Engineer: The target is elongation factor Ts from Planctomycetota: MAITAQQVNDLRQRTGAGLMECKGALAESGGDLEKAVDILRKKGRAKADKLADREAKAGRVGAYVHFNGKVAAMVELTSETDFVANTDDFQNLLRDIALHISFAKPTVVKREQLSPELIEREKAIFEDQVKGKPAEMAEKILQGKLEKGLFMQHVLLDQEFCNQEKFKGTISEMLKAVVGKIRENITVRRFAWFEIGTGAAASL

The starting binder is this nanobody, numbered sequentially along its chain: QVQLVESGGGLVQAGGSLRLSCAASGFTISSYNMAWYRQAPGKEREWVAAIIVGIGEIKYADSVKGRFTISRDNAKNTVYLQMNSLKPEDTAVYYCYVNVNGQYWGQGTQVTVSA

Here is the predicted structure of the unmutated complex.
Amino acid sequence: MAITAQQVNDLRQRTGAGLMECKGALAESGGDLEKAVDILRKKGRAKADKLADREAKAGRVGAYVHFNGKVAAMVELTSETDFVANTDDFQNLLRDIALHISFAKPTVVKREQLSPELIEREKAIFEDQVKGKPAEMAEKILQGKLEKGLFMQHVLLDQEFCNQEKFKGTISEMLKAVVGKIRENITVRRFAWFEIGTGAAASL
Amino acid sequence: QVQLVESGGGLVQAGGSLRLSCAASGFTISSYNMAWYRQAPGKEREWVAAIIVGIGEIKYADSVKGRFTISRDNAKNTVYLQMNSLKPEDTAVYYCYVNVNGQYWGQGTQVTVSA
């Protein structure tokens, strides 16, 4: 019935959130740990959105080379201060993003970086694929194709993290969770990846 | 009216200790990341120690790890830097830092470590 100290401590250890935030999330969820985690993630995203305009000139570069040597990625992750870049949370996030890029092979960081010509061309293909369907059904199908066929394939921040067991959600959500925790703006400024024999991309 | 006032600097021989204090007003120190920076003559300002909000994670620059300890007293709204085993290379002006909708710095306190 009542929220126990053990429940609060478990949530705190799992999320790194403050004591009062954890108590509030457990009260809101009725003691459901997984629901409380989701509540804290939503609140962390709101905090991150408030910080998003802050200039972040510090940071760290990270890299991942897959164990077979055939794909590698490099990422520039920014912070507002050098001491935040030195935290475990920041460095773990950097490692996870570099690993993710090596597997998911995005071409841009955010949707605004997609060329309008690519968007128009892909949109026309999807619209042709729904030709002859009722307008309401066609629009719903088109939106799904844009999300899965364009944004999730090209846009890092829209991609779901490659290890959903470690973090369930998109790269944007994962980044915002850390920003909400450490209270500094963090961005992916740019990245590059190479794959033997097939391709490469860089977001600059 | 965010204000940070450092004190406790001075002249000390190598191997000695000093404790710096940063009295804060206009905000609650437990709600924001707090840090100590230092600036030696002719060099850029560098961070030395920080307390990260949330679970209170503490980080130190490699050059001071094991010698310096950052702490805070929320009741006094004051952040401390205990500096032990001081070296001449620690000579600098030490600044307290906070970001409360903008970066704020104290006036600094001079620490001079003689050989």

Analyst: Every structure and binding outcome here is a computed prediction, and none is measured.

Engineer: Could Ala50Gly/Glu57Asn give the binder a tighter hold on the target?

Analyst: No, the predicted hold is far looser. In the binder's CDR2, Ala50 rests against target Phe83, while Glu57 lies near the like charges of target Asp88 and Asp89. The mutant has no reliable pose. Losing the alanine methyl may cost more than removing the charge gains, but the two effects can't be separated.

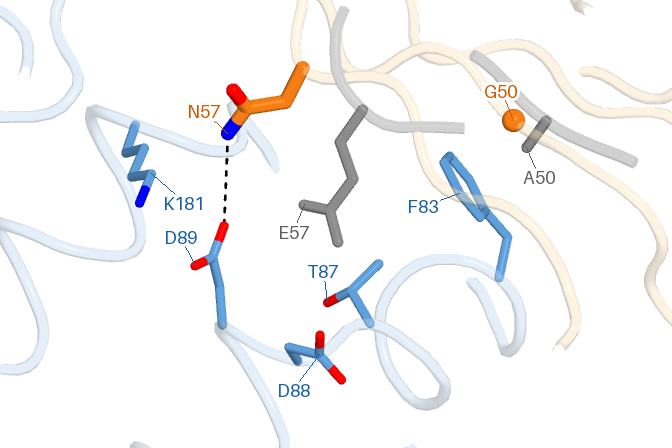
Ala50Gly/Glu57Asn is shown near target Phe83, Asp88 and Asp89, with old side chains gray, new ones orange and target residues blue. The close-ups each come from a single predicted structure, whose polar contacts are dashed; the discussion ignores those that don't recur across predictions.

Engineer: Would the Gly54Leu mutant be preferred over the baseline for engaging the target?

Analyst: No, the baseline, still the starting design, is predicted to bind better. Gly54 in CDR2 has no consistent target contact, yet with leucine the binder can't be placed confidently. Contacts don't explain this, though the loop may need glycine's small size or backbone freedom.

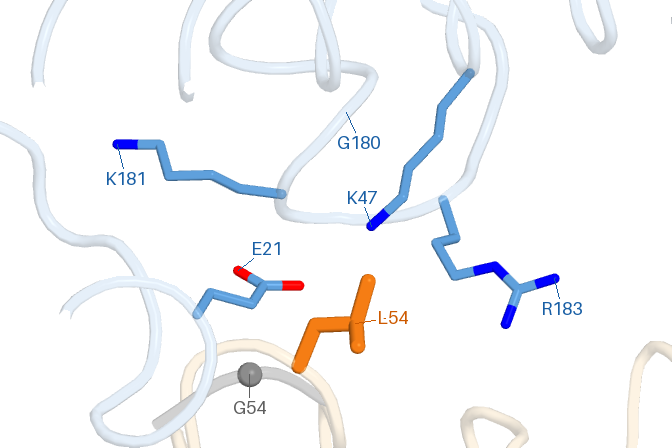
Gly54Leu is shown with target Glu21, Lys181 and Arg183.

Engineer: Is the binder worse after Asn33Asp/Ala35Tyr/Ile52Leu?

Analyst: Yes, it is predicted to bind far worse. All three original residues touch target Phe83, and Asn33 in CDR1 also hydrogen-bonds to the backbone of target Ile182. No dependable pose emerges. Aspartate lacks asparagine's hydrogen-bond donor and tyrosine could crowd Phe83, but no single mutation can be blamed.

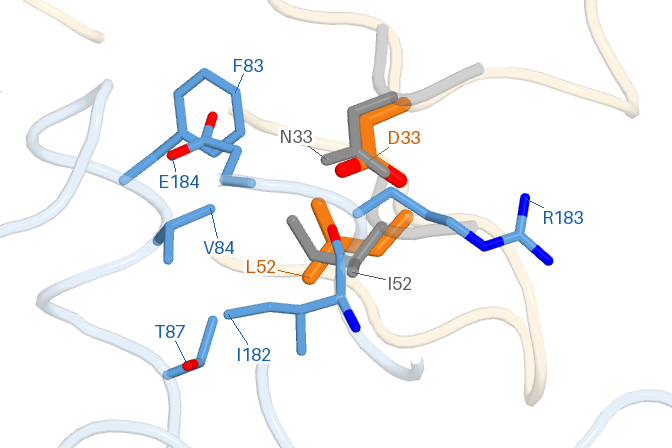
Asn33Asp/Ile52Leu is overlaid on the baseline pose beside target Phe83, Thr87 and Ile182.

Engineer: Could Gly54Glu tighten the hold?

Analyst: No, the computed hold is much looser. A residue with no regular contact becomes an acid, and the binder's placement turns uncertain. Since a hydrophobic and a charged side chain both do harm here, I suspect the loop favors glycine itself.

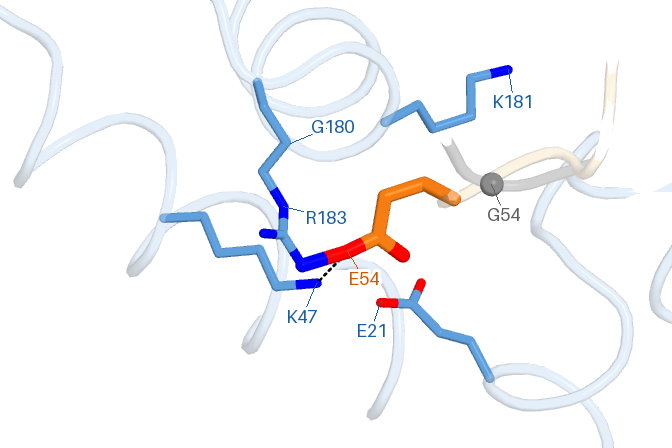
Gly54Glu appears with target Glu21, Lys47 and Arg183.

Engineer: Would Val53Pro be preferred over the baseline?

Analyst: Yes, it is predicted to bind better, and it becomes the baseline. Val53 in CDR2 lies against target Arg183, whereas proline only grazes target Gly18 and Glu21. Nearby, binder Ile55 gains contacts with target Thr87, Lys181 and Ile182, while binder Ile52 leaves Thr87. Proline restricts the backbone, so it may help by shaping the loop to seat Ile55.

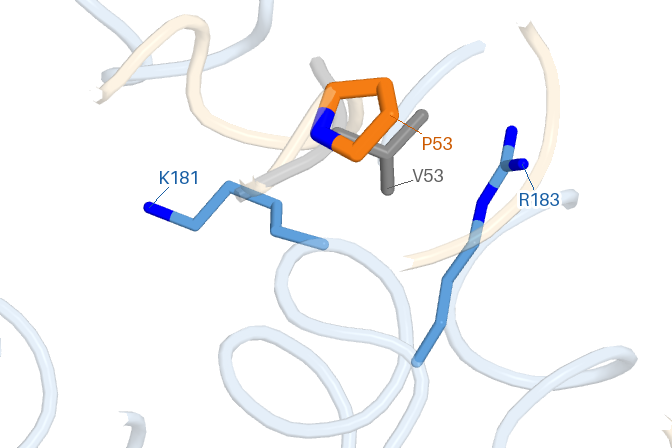
Val53Pro is shown beside target Lys181 and Arg183.

Engineer: Does Tyr32Leu/Asn33Gln/Asn101Ala make a worse binder than that baseline?

Analyst: Yes, predicted binding is far worse. Tyr32 in CDR1 and Asn101 in CDR3 only brush target Arg183 and Arg54, respectively, while Asn33 engages target Phe83 and Ile182. The mutant has no trustworthy pose. Glutamine's extra length could misplace the hydrogen-bonding amide, although the other mutations may contribute.

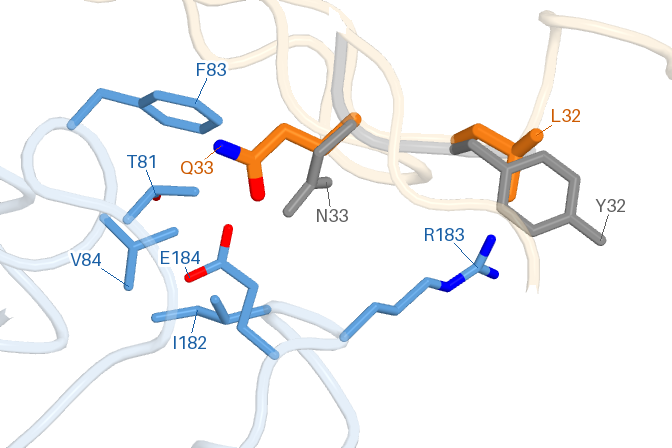
Tyr32Leu/Asn33Gln is laid onto the baseline pose near target Phe83, Ile182 and Arg183.

Engineer: Could Gly54Asp/Tyr97Leu/Asn101Lys give a tighter hold?

Analyst: No, the modelled hold is looser. Binder Asp54 keeps the backbone hydrogen bond that Gly54 now makes with target Gly18 and adds a salt bridge to target Arg183, but sits near the target's negative Glu21. In CDR3, Leu97 hardly reaches target Thr81 and Phe83, where tyrosine packs, and Lys101 only skims target Arg54, as asparagine does. New polar contacts appear elsewhere, while binder Trp47 and Ile55 lose some packing. The polar gains apparently don't cover the losses.

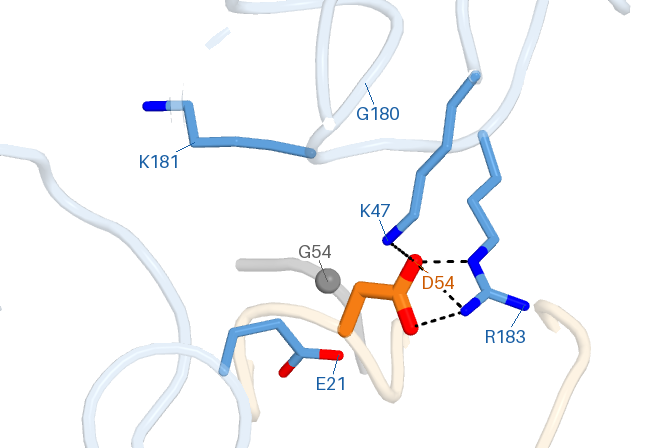
Gly54Asp is shown with target Glu21 and Arg183.

Engineer: Would Lys59Gln/Asn99Leu be preferred for engaging the target?

Analyst: Yes, it is expected to bind better, and both mutations join the baseline. In CDR2, Lys59 hydrogen-bonds to the backbone of target Asn86; glutamine also bonds to that residue and stays against target Thr87. In CDR3, Leu99 trades asparagine's hydrogen bonds with target Arg54 and Glu80 for packing against target Glu80 and Glu184, whose side chains have nonpolar stems. Binder Asn33, Tyr37 and Val100 gain hydrogen bonds to target Glu184, Asp82 and Arg54, respectively. That suggests a better overall fit, with neither mutation's share isolated.

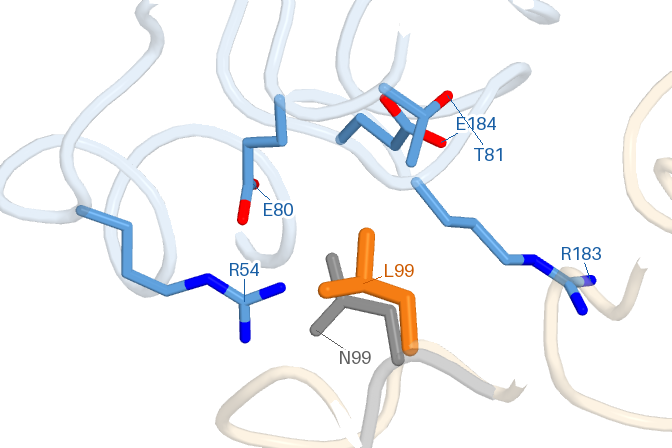
Asn99Leu is shown among target Arg54, Glu80 and Glu184.

Engineer: Is the binder worse after Pro53Ile/Ile55Phe/Glu57Thr?

Analyst: Yes, far worse in the prediction. In the baseline, Pro53 makes only glancing contacts, Ile55 nestles among target Thr87, Asp89, Lys181 and Ile182, and Glu57 leans on Thr87. The mutant can't be positioned reliably. Releasing the proline constraint while enlarging residue 55 may spoil the fit of CDR2.

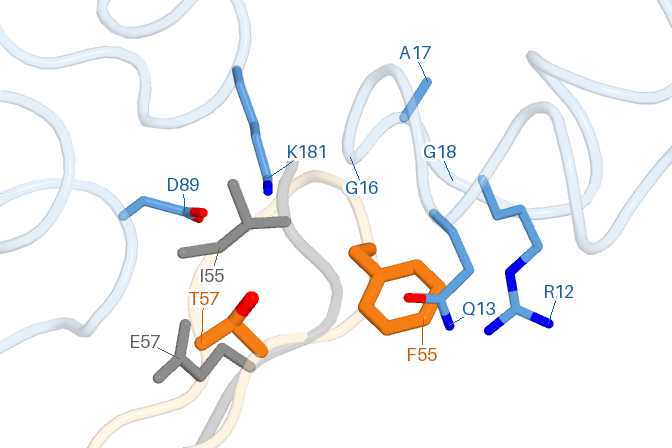
Ile55Phe/Glu57Thr appears with target Arg12, Gly16, Asp89 and Lys181.

Engineer: Could Ser31Glu/Glu57Asp/Tyr97Phe strengthen the hold?

Analyst: Yes, the predicted hold is tighter, and all three carry forward. Glu31 in CDR1 keeps serine's backbone hydrogen bond to target Arg183 and adds a salt bridge with it. The shorter Asp57 has little contact with target Thr87, but no longer lies close to target Asp88 and Asp89, which may ease repulsion. Phe97 preserves the ring packing against target Thr81 and Phe83. Binder Gln103 gains a hydrogen bond to the backbone of target Glu80, while binder Gly54 loses its bond to target Gly18. The credit belongs to the set.

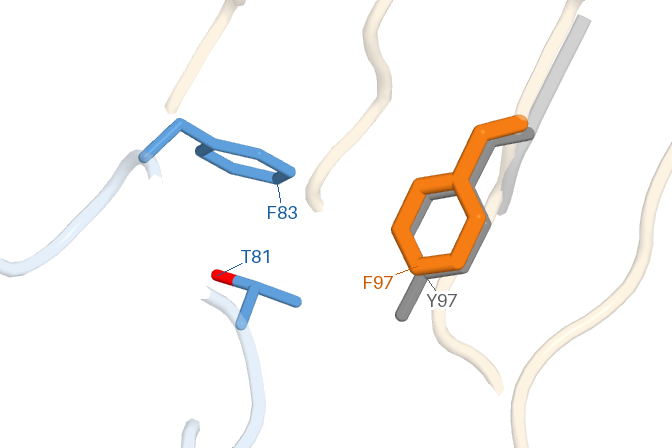
Tyr97Phe is shown beside target Thr81 and Phe83.

Engineer: Would Val100Tyr be preferred over this baseline?

Analyst: No, neither is predicted to bind better, so valine stays. This CDR3 residue hydrogen-bonds to target Arg54 through its backbone, which tyrosine does too. Binder Leu99 picks up contact with target Thr81, without evident benefit.

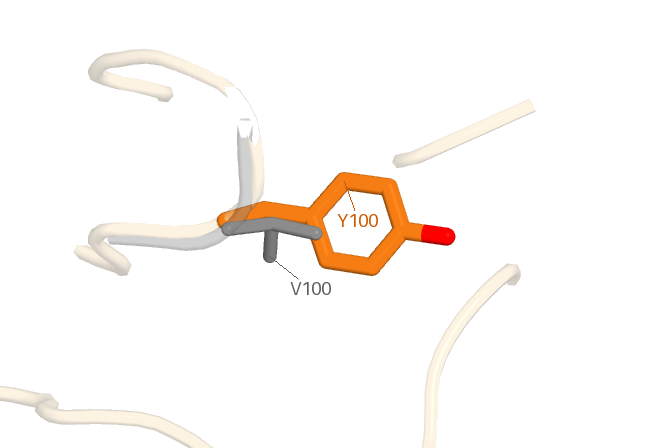
Val100Tyr is shown with no target residue near enough to draw.

Engineer: Does Phe97Thr leave the binder worse off?

Analyst: Yes, computed binding is far worse. The phenylalanine ring lies against target Thr81 and Phe83, while threonine makes no lasting contact. Binder Glu31 also loses its salt bridge, and binder Gln103 its hydrogen bond. Because this mutation comes alone, it is good evidence that position 97 needs a ring's reach, consistent with leucine's faint contact there.

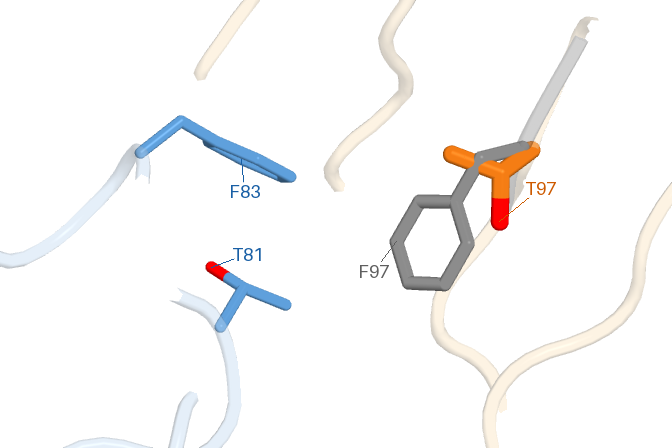
Phe97Thr is shown with target Thr81 and Phe83.

Engineer: Could Glu31Gln/Leu99Tyr/Asn101Ser give the binder a firmer grip?

Analyst: No, the predicted grip is far looser. The baseline pairs Glu31 with target Arg183 and fits Leu99 against target Glu80 and Glu184, with Asn101 just touching target Arg54. The mutant yields no convincing pose. Glutamine can't form the salt bridge and tyrosine may be too bulky, but their shares are unknown.

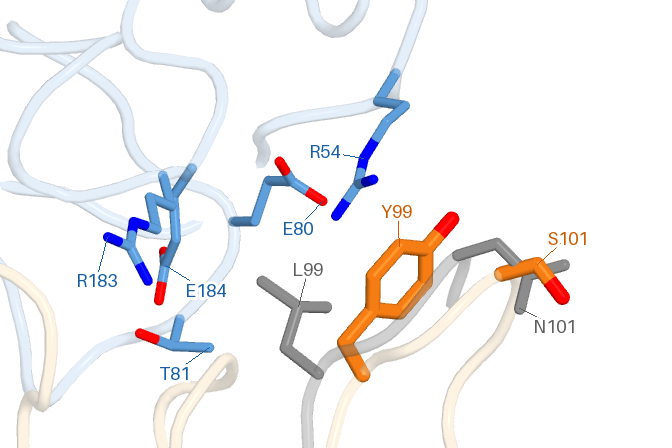
Leu99Tyr/Asn101Ser is superimposed on the baseline pose near target Arg54, Glu80 and Glu184.

Engineer: Would Asn33Arg be preferred for engaging the target?

Analyst: No, the baseline is predicted to bind far better. Binder Asn33 touches target Phe83 and hydrogen-bonds to both target Glu184 and the Ile182 backbone. Arginine could in principle pair with that glutamate, but the complex has no reliable arrangement. The site probably suits a short, neutral amide.

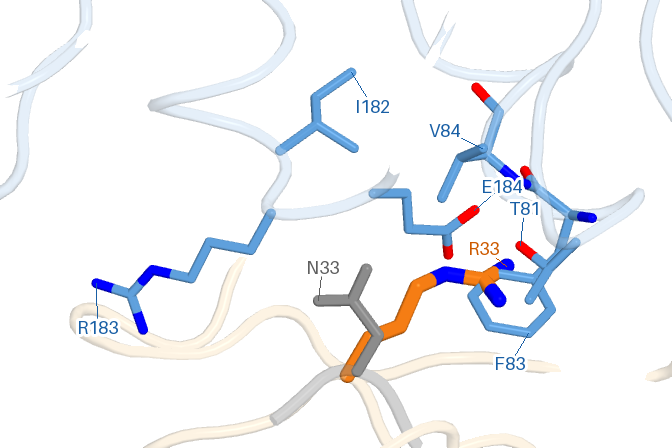
Asn33Arg is overlaid on the baseline pose among target Phe83, Ile182 and Glu184.

Engineer: Is the binder worse after Asn33Phe/Gln59Leu/Asn101Tyr?

Analyst: Yes, it is expected to bind far worse. Phenylalanine and leucine can't reproduce the side-chain hydrogen bonding of binder Asn33 and Gln59, and tyrosine adds bulk where Asn101 scarcely meets target Arg54. With the pose uncertain the cause stays open, though a changed Asn33 again accompanies a large loss.

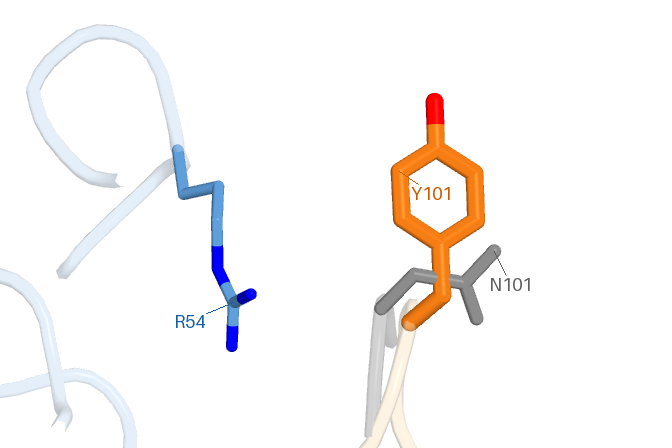
Asn101Tyr is laid onto the baseline pose beside target Arg54.

Engineer: Could Ala35Pro tighten the hold?

Analyst: No, the modelled hold is far looser. Ala35, at the end of CDR1, contacts target Phe83, and with proline no clear pose forms. This position normally lies in a beta strand, where proline's constrained backbone and missing amide hydrogen could distort the binding surface.

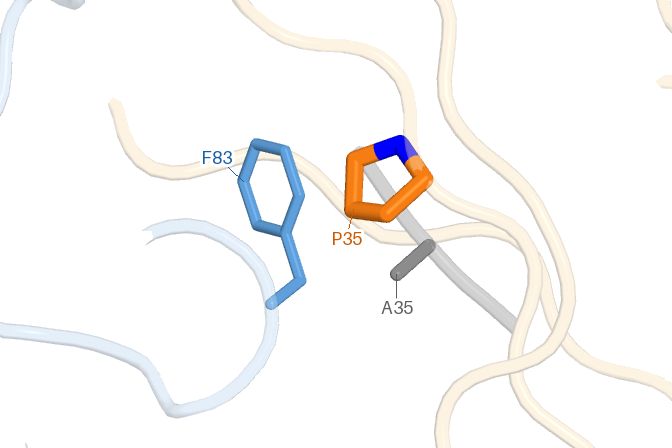
Ala35Pro is shown next to target Phe83.

Engineer: Would Ala50Phe be preferred over the baseline?

Analyst: No, the prediction favors the baseline. Alanine touches only target Phe83, while phenylalanine also reaches target Asn86 and Thr87, and binder Gly54 and Gln59 gain hydrogen bonds to the target backbone. However, binder Trp47, Ile52 and Ile55 lose contact with target Asp82, Val84 and Ile182, respectively. The larger ring seems to win its contacts at its neighbors' expense.

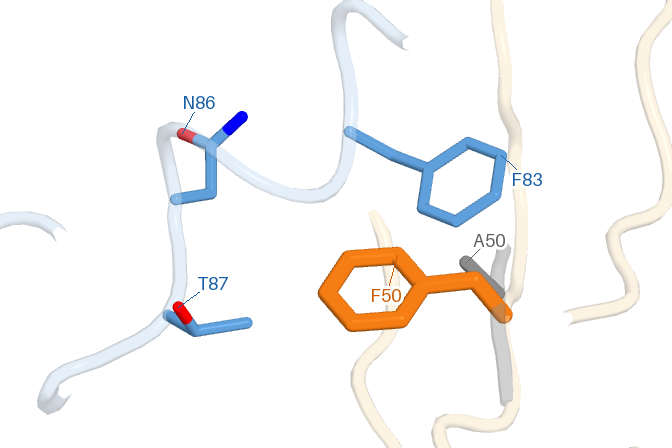
Ala50Phe appears with target Phe83, Asn86 and Thr87.

Engineer: Is the binder worse after Glu31Asp?

Analyst: No, predicted binding is about the same, and glutamate stays. The shorter aspartate keeps the backbone hydrogen bond to target Arg183 but loses the salt bridge. That suggests the bridge adds little, perhaps because water competes for both charges.

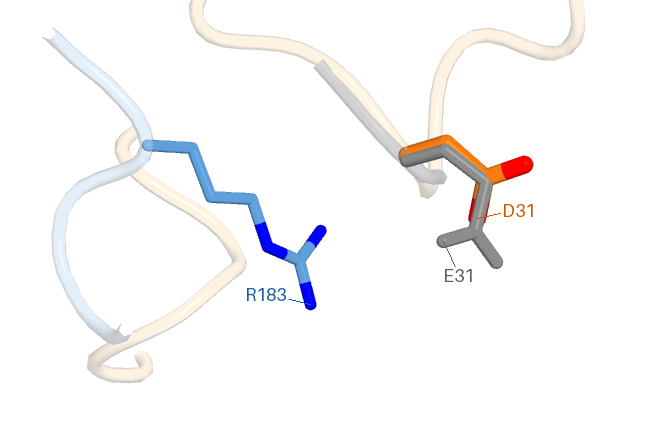
Glu31Asp is shown beside target Arg183.

Engineer: Which design is best overall?

Analyst: The one carrying Ser31Glu/Val53Pro/Glu57Asp/Lys59Gln/Tyr97Phe/Asn99Leu. It is predicted to bind far better than the start, with a confidently modelled interface. Its sequence is: QVQLVESGGGLVQAGGSLRLSCAASGFTISEYNMAWYRQAPGKEREWVAAIIPGIGDIQYADSVKGRFTISRDNAKNTVYLQMNSLKPEDTAVYYCFVLVNGQYWGQGTQVTVSA

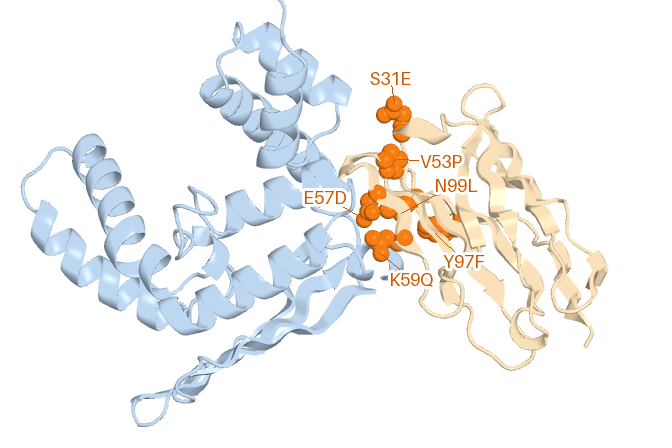
The whole final complex shows the target in pale blue, the binder in pale orange and side chains that differ from the start as orange spheres.

Engineer: What does this target want from a binder?

Analyst: The predictions favor a close fit around target Phe83, built from binder Asn33, Ala35, Tyr37, Trp47, Ala50, Ile52 and Phe97. Within it they favor an aromatic ring at 97, alanines at 35 and 50, and asparagine at 33 to hydrogen-bond with target Ile182 and Glu184.

Around that center, they favor Pro53 and Gly54 in CDR2, with Ile55 seated against target Thr87, Lys181 and Ile182. Binder Gln59 bonding to target Asn86, Leu99 lying against target Glu80 and Glu184, and the short Asp57 are supported only as parts of combinations. Binder positions 31 and 100 hydrogen-bond through their backbones and look more tolerant, accepting either acid at 31 and valine or tyrosine at 100.

The predictions argue against replacing binder Asn33 or Gly54, removing the ring at 97, putting proline at 35 or adding a bulky ring at 50. Extra contacts seem worth little when they displace the packing already there.